Q: The target is an immunity protein from a Chitinophaga contact-dependent growth inhibition system: MSTYIDNTIETLENKIWEYKKFPTILIETCHNARKKKIKDLSLNELRTLLQQDIGVPYILPSVMEILEKDLLADSRFYPGDLLLAAISMSDRTWKQHTETGMRLKALLDDAVQREDWRVNSKIQDAVERFRNARVLA

The starting design is an 81-residue minibinder: MPEFSLESLARFREQEFEMLSERLEGFENNPVAMAYREILRALLKAMRESEDKEEKLILIQIFEILLEELERLVEEARRRQ

Here is the predicted structure of the unmutated complex.
């Protein structure tokens, strides 16, 4: 259970983004997501925030709970797109969350051994890079 | 507030287009969806080649709108199957 689910990223970071008009839809999406309680974020909002490196310390526990229940959760595009966003975070980011990274690696080590493991090549390549990442050794 | 570079914004949308394009397998006979895909491909090329920040931002804004329309078409078609 995440300790942050009743909080917003905006409050946790103590930082307000001052926009009168958003330059792009992506920026608006991130701004609005930062104002929602973490428990109210959609899977796609979580994927987007991970990809933009926004609020990661606060949303990662919630992302892990989702992945632990359904490793190939479909946030918007196809099964595993949330997983892909998580494992594609930089080594610098994962260095700050090594316990969580080891938990995810253990889930993946087990999952890749199953006969029903079926993912596209992009996810498979990212999974192998993540499982072999030196930051998790 | 984190700085959103135009290159970062464009790369994010390119990745989403690549994901959505994988879902277009089986839709090759849908001429509207294929037209959107080709327009989006042309926009990606223009976004990569643009050296003018204002032009690049406008291209990104157009790309975002058309990408959402393609996603809507793909979701509608999937529900019919």
């Amino acid at each position: 259970m995440s300790t942050y689910i009743d909080n917003t990223i905006e409050t946790l970071e103590n930082k307000i983004w001052e926009y009168k008009k958003f330059p792009t839809i992506l920026i608006e999406t991130c701004h609005n997501a930062r104002k929602k309680k973490i428990k109210d974020l959609s899977l796609n909002e979580l994927r987007t925030l991970l990809q933009q490196d926004i609020g990661v310390p606060y949303i990662l526990p919630s992302v892990m709970e989702i992945l632990e229940k359904d490793l190939l959760a479909d946030s918007r595009f196809y099964p595993g797109d949330l997983l892909l966003a998580a494992i594609s975070m930089s080594d610098r980011t994962w260095k700050q969350h090594t316990e969580t990274g080891m938990r995810l690696k253990a889930l993946l080590d087990d999952a890749v051994q199953r006969e029903d493991w079926r993912v596209n090549s992009k996810i498979q390549d990212a999974v192998e890079r993540f499982r072999n990442a030196r930051v998790l050794a | 507030m984190p700085e959103f570079s135009l290159e970062s914004l464009a790369r994010f949308r390119e990745q989403e287009f690549e994901m959505l394009s994988e879902r277009l397998e089986g839709f090759e006979n849908n001429p509207v969806a294929m037209a959107y895909r080709e327009i989006l491909r042309a926009l990606l090329k223009a976004m990569r080649e643009s050296e003018d920040k204002e032009e690049k931002l406008i291209l990104i804004q157009i790309f975002e709108i058309l990408l959402e329309e393609l996603e809507r078409l793909v979701e509608e078609a999937r529900r019919r199957q």

Where do they meet?

A: The binder's first and third helices cover two greasy target patches, Ile25/Leu26/Ile27 and Phe77/Tyr78, near polar residues including Arg47, Gln51, Asp74 and Arg76. All structures here are modeled, so every effect on binding is a prediction.

Q: The first design makes L9Q, E16M and R23W in helix 1. Leu9 touches the target's Leu26 and Ile27, Glu16 pairs with its Arg47 and Arg76, and Arg23 hydrogen-bonds to its backbone at Arg76 and Phe77. What happens?

A: A predicted loss, with no reliable placement on the target. Removing greasy and charged contacts together may be too much, though no single change can be blamed.

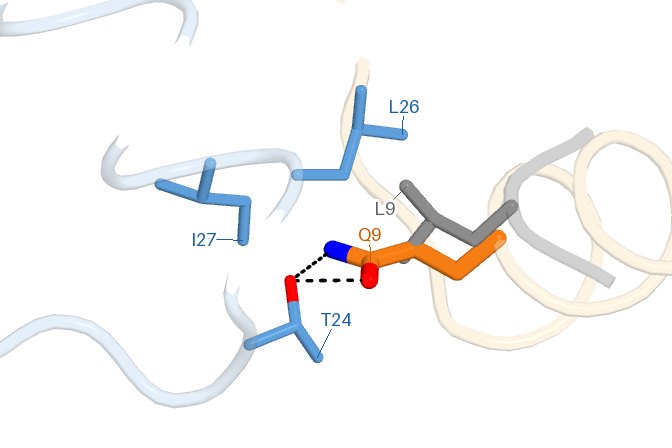
L9Q near the target's Thr24, Leu26 and Ile27, with the old side chain gray, the new one orange and target residues blue. Here and below, any dashes link polar atoms that lie close in one sampled model; the text follows the consensus of the predictions, so the two can differ.

Q: And E16L, L20F and L57S? Glu16 has those salt bridges, Leu20 meets the target's Phe77, and Leu57, in helix 3, its Pro23.

A: The predicted loss is large, and the binding position becomes uncertain. Leucine cannot pair with arginine and serine offers little greasy surface, so both may contribute.

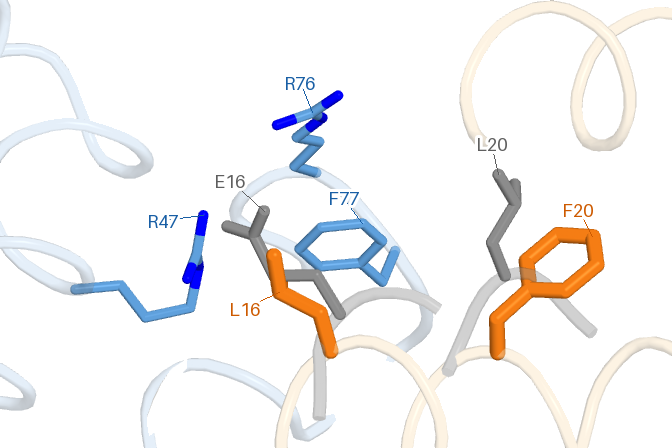
E16L and L20F beside the target's Arg47, Arg76 and Phe77.

Q: What about F4Y, F12W and E18W? Phe4, in the opening loop, touches the target's Trp17, Ile27 and Cys30; Phe12 its Leu26, Thr48 and Gln51; and Glu18 pairs with its Lys122.

A: This design is predicted to bind more tightly and becomes the current lead. The binder shifts: Tyr4 keeps Ile27, Trp12 reaches the target's Gln51, Leu84, Ala85 and Ser88, and Trp18 has no consistent partner. The broader ring at 12 may help, but the changes share the credit.

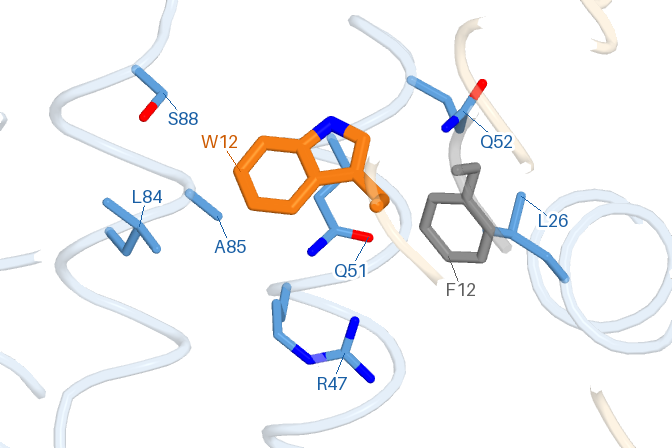
F12W among the target's Leu26, Gln51, Leu84, Ala85 and Ser88.

Q: Next come Q15R, E16D and M19D. Gln15 rests on the target's Leu84, Glu16 on its Arg47 and Phe77, and Met19 on its Tyr78 and Asn120.

A: They bring a large predicted loss. Asp16 pairs with the target's Arg47 and Arg76, and Asp19 with its Lys122, but Arg15 finds no lasting contact and Trp12 leaves Leu84, Ala85 and Ser88. The new salt bridges may not repay the cost of burying charge beside aromatic rings.

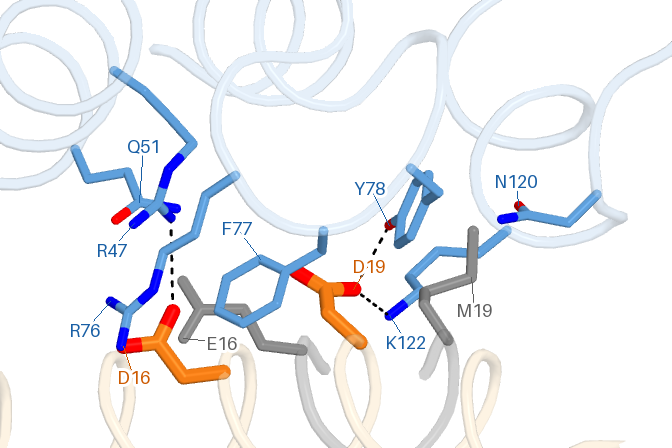
E16D and M19D near the target's Arg47, Arg76, Phe77, Tyr78 and Lys122.

Q: What does E64N do? Glu64, in helix 3, lies against the target's Thr24 and Ile25 and hydrogen-bonds to the backbone of Ile25 and Leu26.

A: The binder is predicted to bind far more weakly, with no dependable pose. Shorter and uncharged, asparagine probably cannot reproduce those backbone bonds.

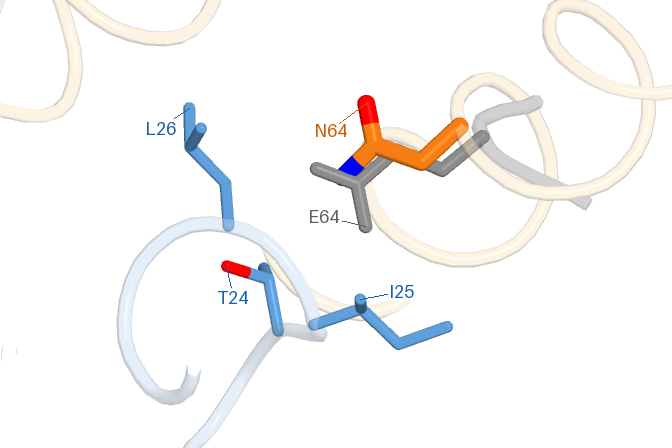
E64N by the target's Thr24, Ile25 and Leu26.

Q: And R23A? Arg23 now pairs with the target's Asp74, bonds to its Phe77 backbone and touches its Tyr78.

A: A large predicted loss, leaving the binder's placement unresolved. Alanine has neither the reach nor the charge for those contacts.

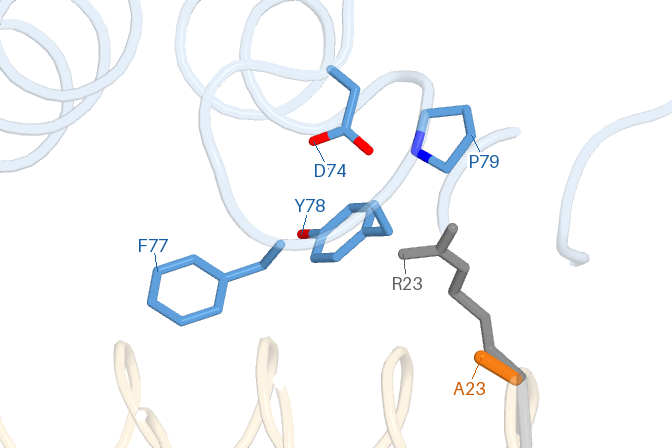
R23A, overlaid on the lead's pose, near the target's Asp74, Phe77 and Tyr78.

Q: How about W12Q, Q15A and E64W? Trp12 and Gln15 both touch the target's Leu84, and Glu64 holds the target backbone.

A: Predicted binding is much weaker, and no clear arrangement emerges. Losing Glu64 could suffice, given E64N, but the effects cannot be separated here.

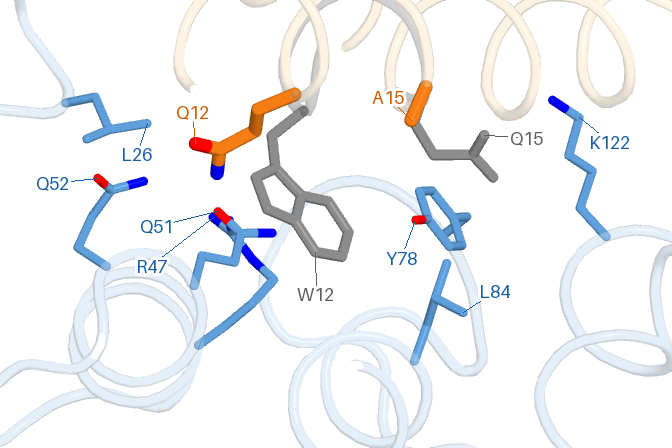
W12Q and Q15A, overlaid on the lead's pose, near the target's Gln51, Gln52 and Leu84.

Q: What of E75K? Glu75, in helix 3, sits close to the target's Asp74, another negative charge.

A: A predicted gain, and it joins the current lead. Lys75 forms a salt bridge with Asp74 and bonds to the target's Arg76 backbone. Turning repulsion into attraction likely explains it, even though the binder's Arg23 gives up its earlier contacts.

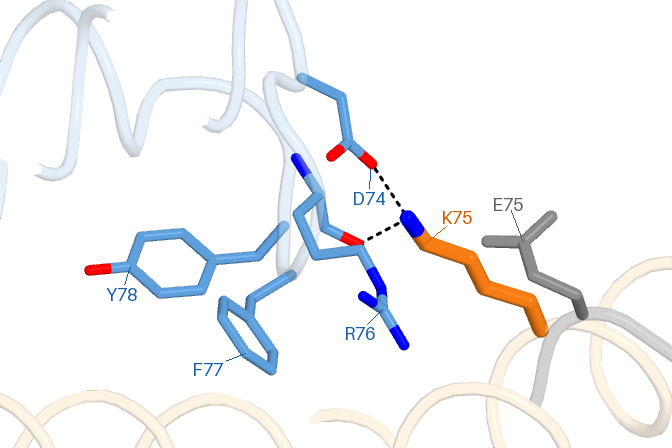
E75K beside the target's Asp74 and Arg76.

Q: Then R23A on this lead, where Arg23 only touches the target's Pro79?

A: It is predicted to bind far more weakly. Ala23 makes no stable contact, and the binder's Trp12 and Gln15 come off the target's Leu84. Arginine may help seat the helix, since the Pro79 contact hardly explains so much.

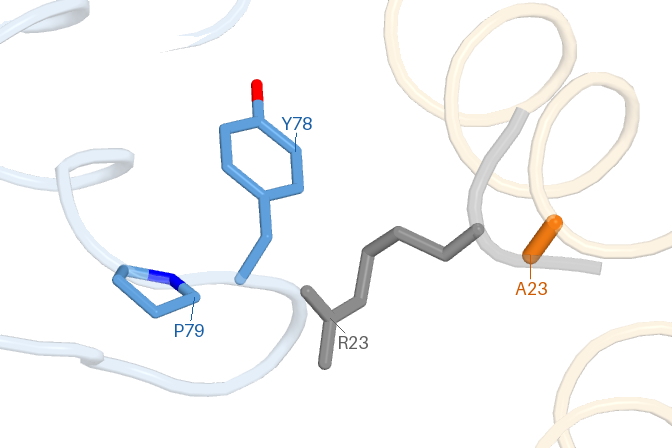
R23A near the target's Tyr78 and Pro79.

Q: And L67T? Leu67, in helix 3, leans on the target's Phe77.

A: That gives a large predicted loss and no trustworthy pose. Smaller, more polar threonine probably covers the ring poorly.

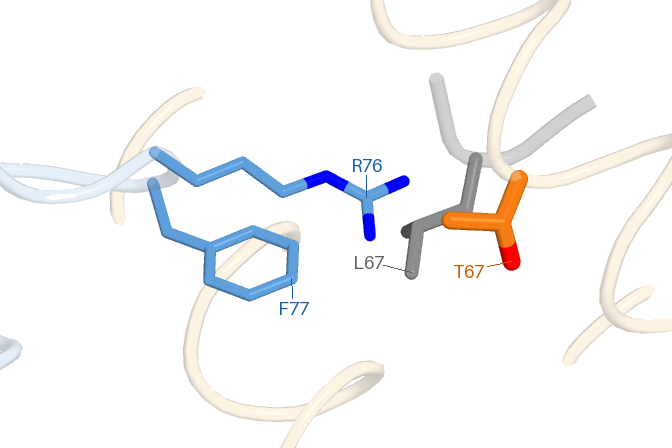
L67T by the target's Arg76 and Phe77.

Q: What if E64F replaces the glutamate bonded to the target's Ile25 and Leu26 backbone?

A: The predicted loss is large. Phe64 touches the target's Leu26 and Phe77 but cannot hydrogen-bond, suggesting that greasy contact is no substitute here.

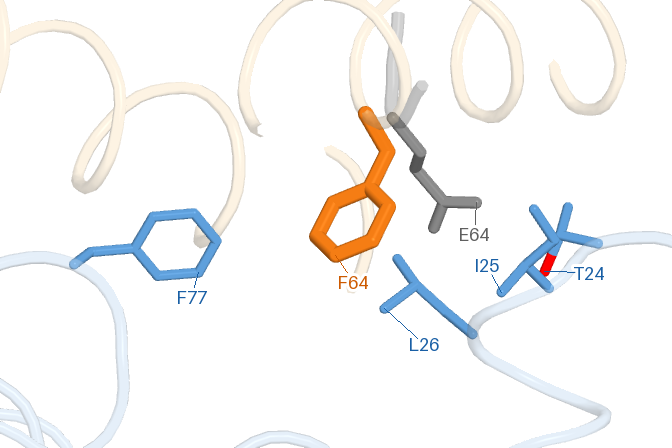
E64F among the target's Thr24, Ile25, Leu26 and Phe77.

Q: How does R23L fare, changing the arginine next to the target's Pro79?

A: The design is predicted to bind much more weakly. Leu23 only grazes the target's Phe77, and Trp12 again loses Leu84. With alanine also losing, the position seems to need arginine's length or charge.

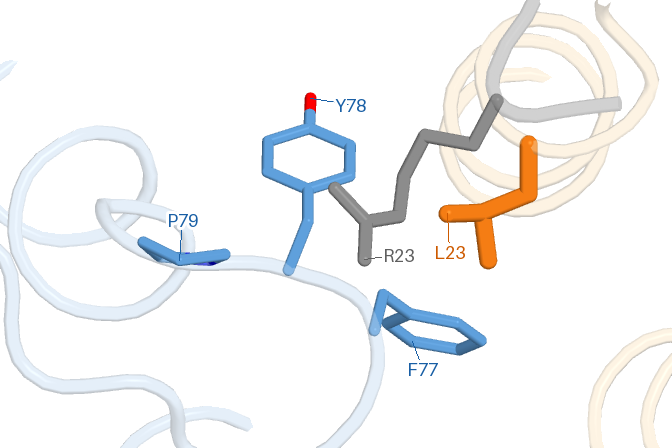
R23L near the target's Phe77, Tyr78 and Pro79.

Q: Consider Q15H, E64R and K75M. Gln15 touches the target's Leu84, Glu64 bonds to its backbone, and Lys75 pairs with its Asp74.

A: Together they cause a large predicted loss, with the pose left in doubt. Two polar anchors go at once, a plausible cause, and histidine's part is unknown.

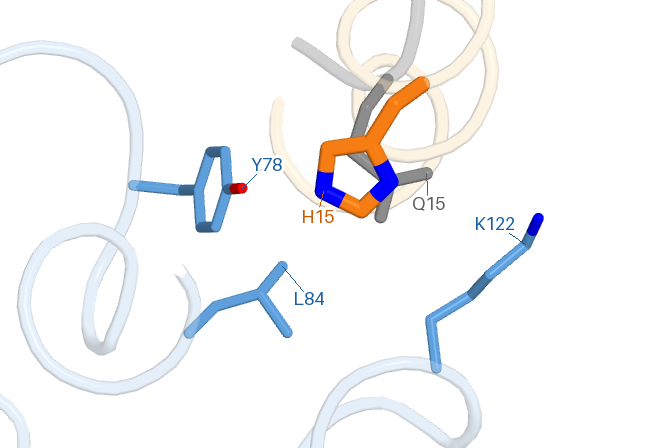
Q15H, overlaid on the lead's pose, near the target's Tyr78, Leu84 and Lys122.

Q: And W12S? Trp12 spans the target's Gln51, Leu84, Ala85 and Ser88.

A: Predicted binding is about unchanged, so the current lead stays. Ser12 keeps Gln51 and hydrogen-bonds to the target's Gln52, as does the binder's Ser8. Those bonds may offset the lost ring, which appears dispensable.

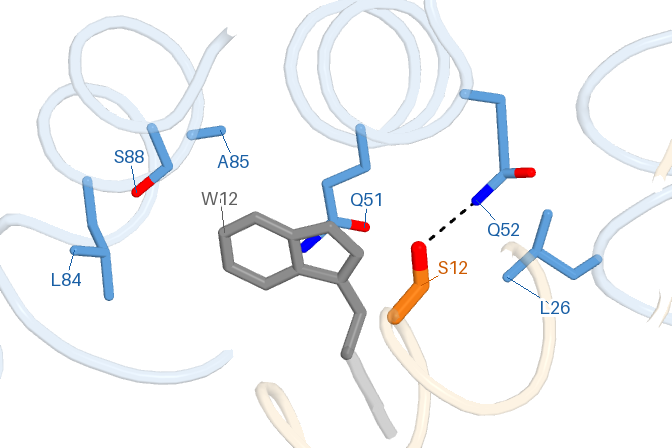
W12S near the target's Gln51, Gln52 and Leu84.

Q: What about L9A, E16M and L20Q? Leu9 covers the target's Thr24, Leu26 and Ile27, Glu16 engages its Arg47, Gln51 and Phe77, and Leu20 also meets Phe77.

A: A large predicted loss follows, without a settled position. Weakening both greasy patches while removing a salt bridge probably leaves too little to hold helix 1.

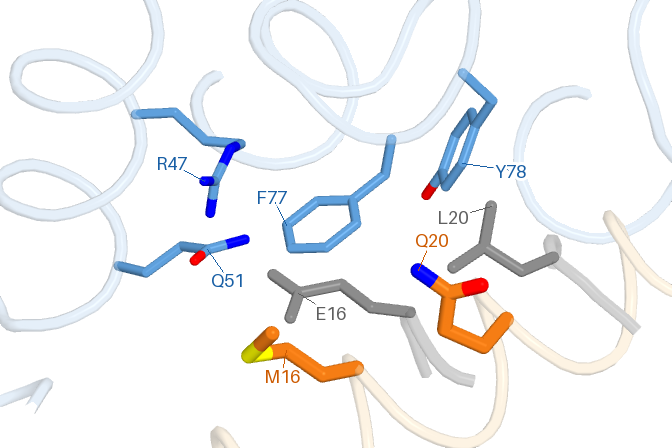
E16M and L20Q near the target's Arg47, Gln51 and Phe77.

Q: And W12Q alone, replacing the ring that lies on the target's Gln51, Leu84, Ala85 and Ser88?

A: It is predicted to bind more tightly and becomes the current lead. The binder shifts, and Gln12 touches the target's Leu26, Thr48 and Gln51 while hydrogen-bonding to Thr48 and Gln52. The binder's Ser8 and Gln15 gain bonds to Gln52 and Gln51, respectively. Glutamine seems to combine serine's polarity with useful reach, so the earlier loss involving W12Q probably came from its companion changes.

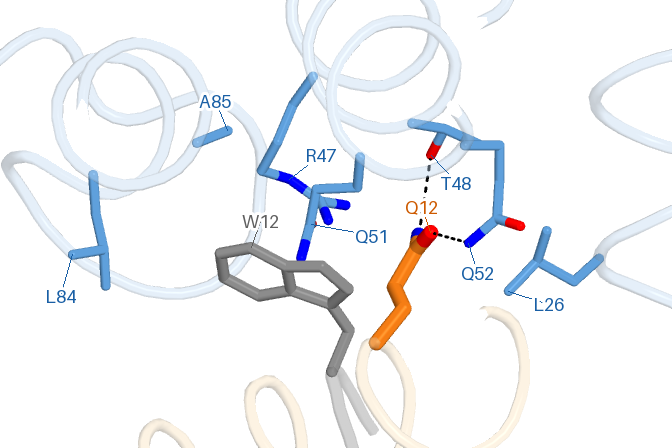
W12Q among the target's Leu26, Thr48, Gln51 and Gln52.

Q: Which design is best overall?

A: That last one, carrying F4Y, F12Q, E18W and E75K. It has a confidently modeled interface and a large predicted gain over the start: MPEYSLESLARQREQEFWMLSERLEGFENNPVAMAYREILRALLKAMRESEDKEEKLILIQIFEILLEELERLVKEARRRQ

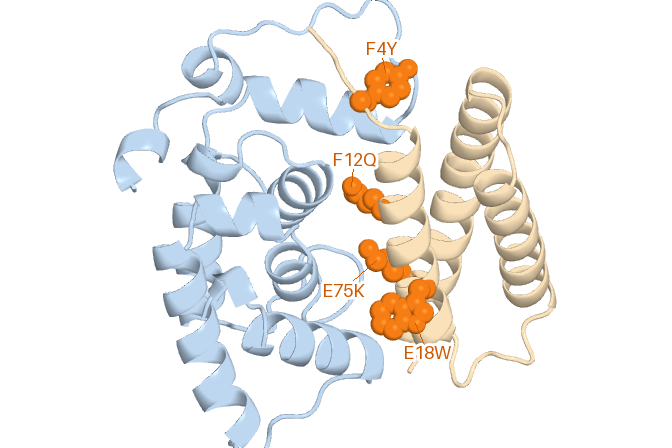
The final complex, with the target pale blue, the binder pale orange and side chains that differ from the start as orange spheres.

Q: What does this target want from a binder?

A: The predictions favor glutamate at binder position 64 for the target's Ile25/Leu26 backbone, arginine at 23 and lysine at 75 near its Asp74 and Arg76, glutamine at 12 for its Thr48 and Gln52, and leucine at 67 near its Phe77. They also support keeping Leu9, Met19 and Leu20 on the greasy patches and Glu16 opposite the target's Arg47, though these were only changed in groups. They disfavor replacing Glu64, shortening and neutralizing Arg23, putting a small polar residue at 67, or facing the target's Asp74 with an acid.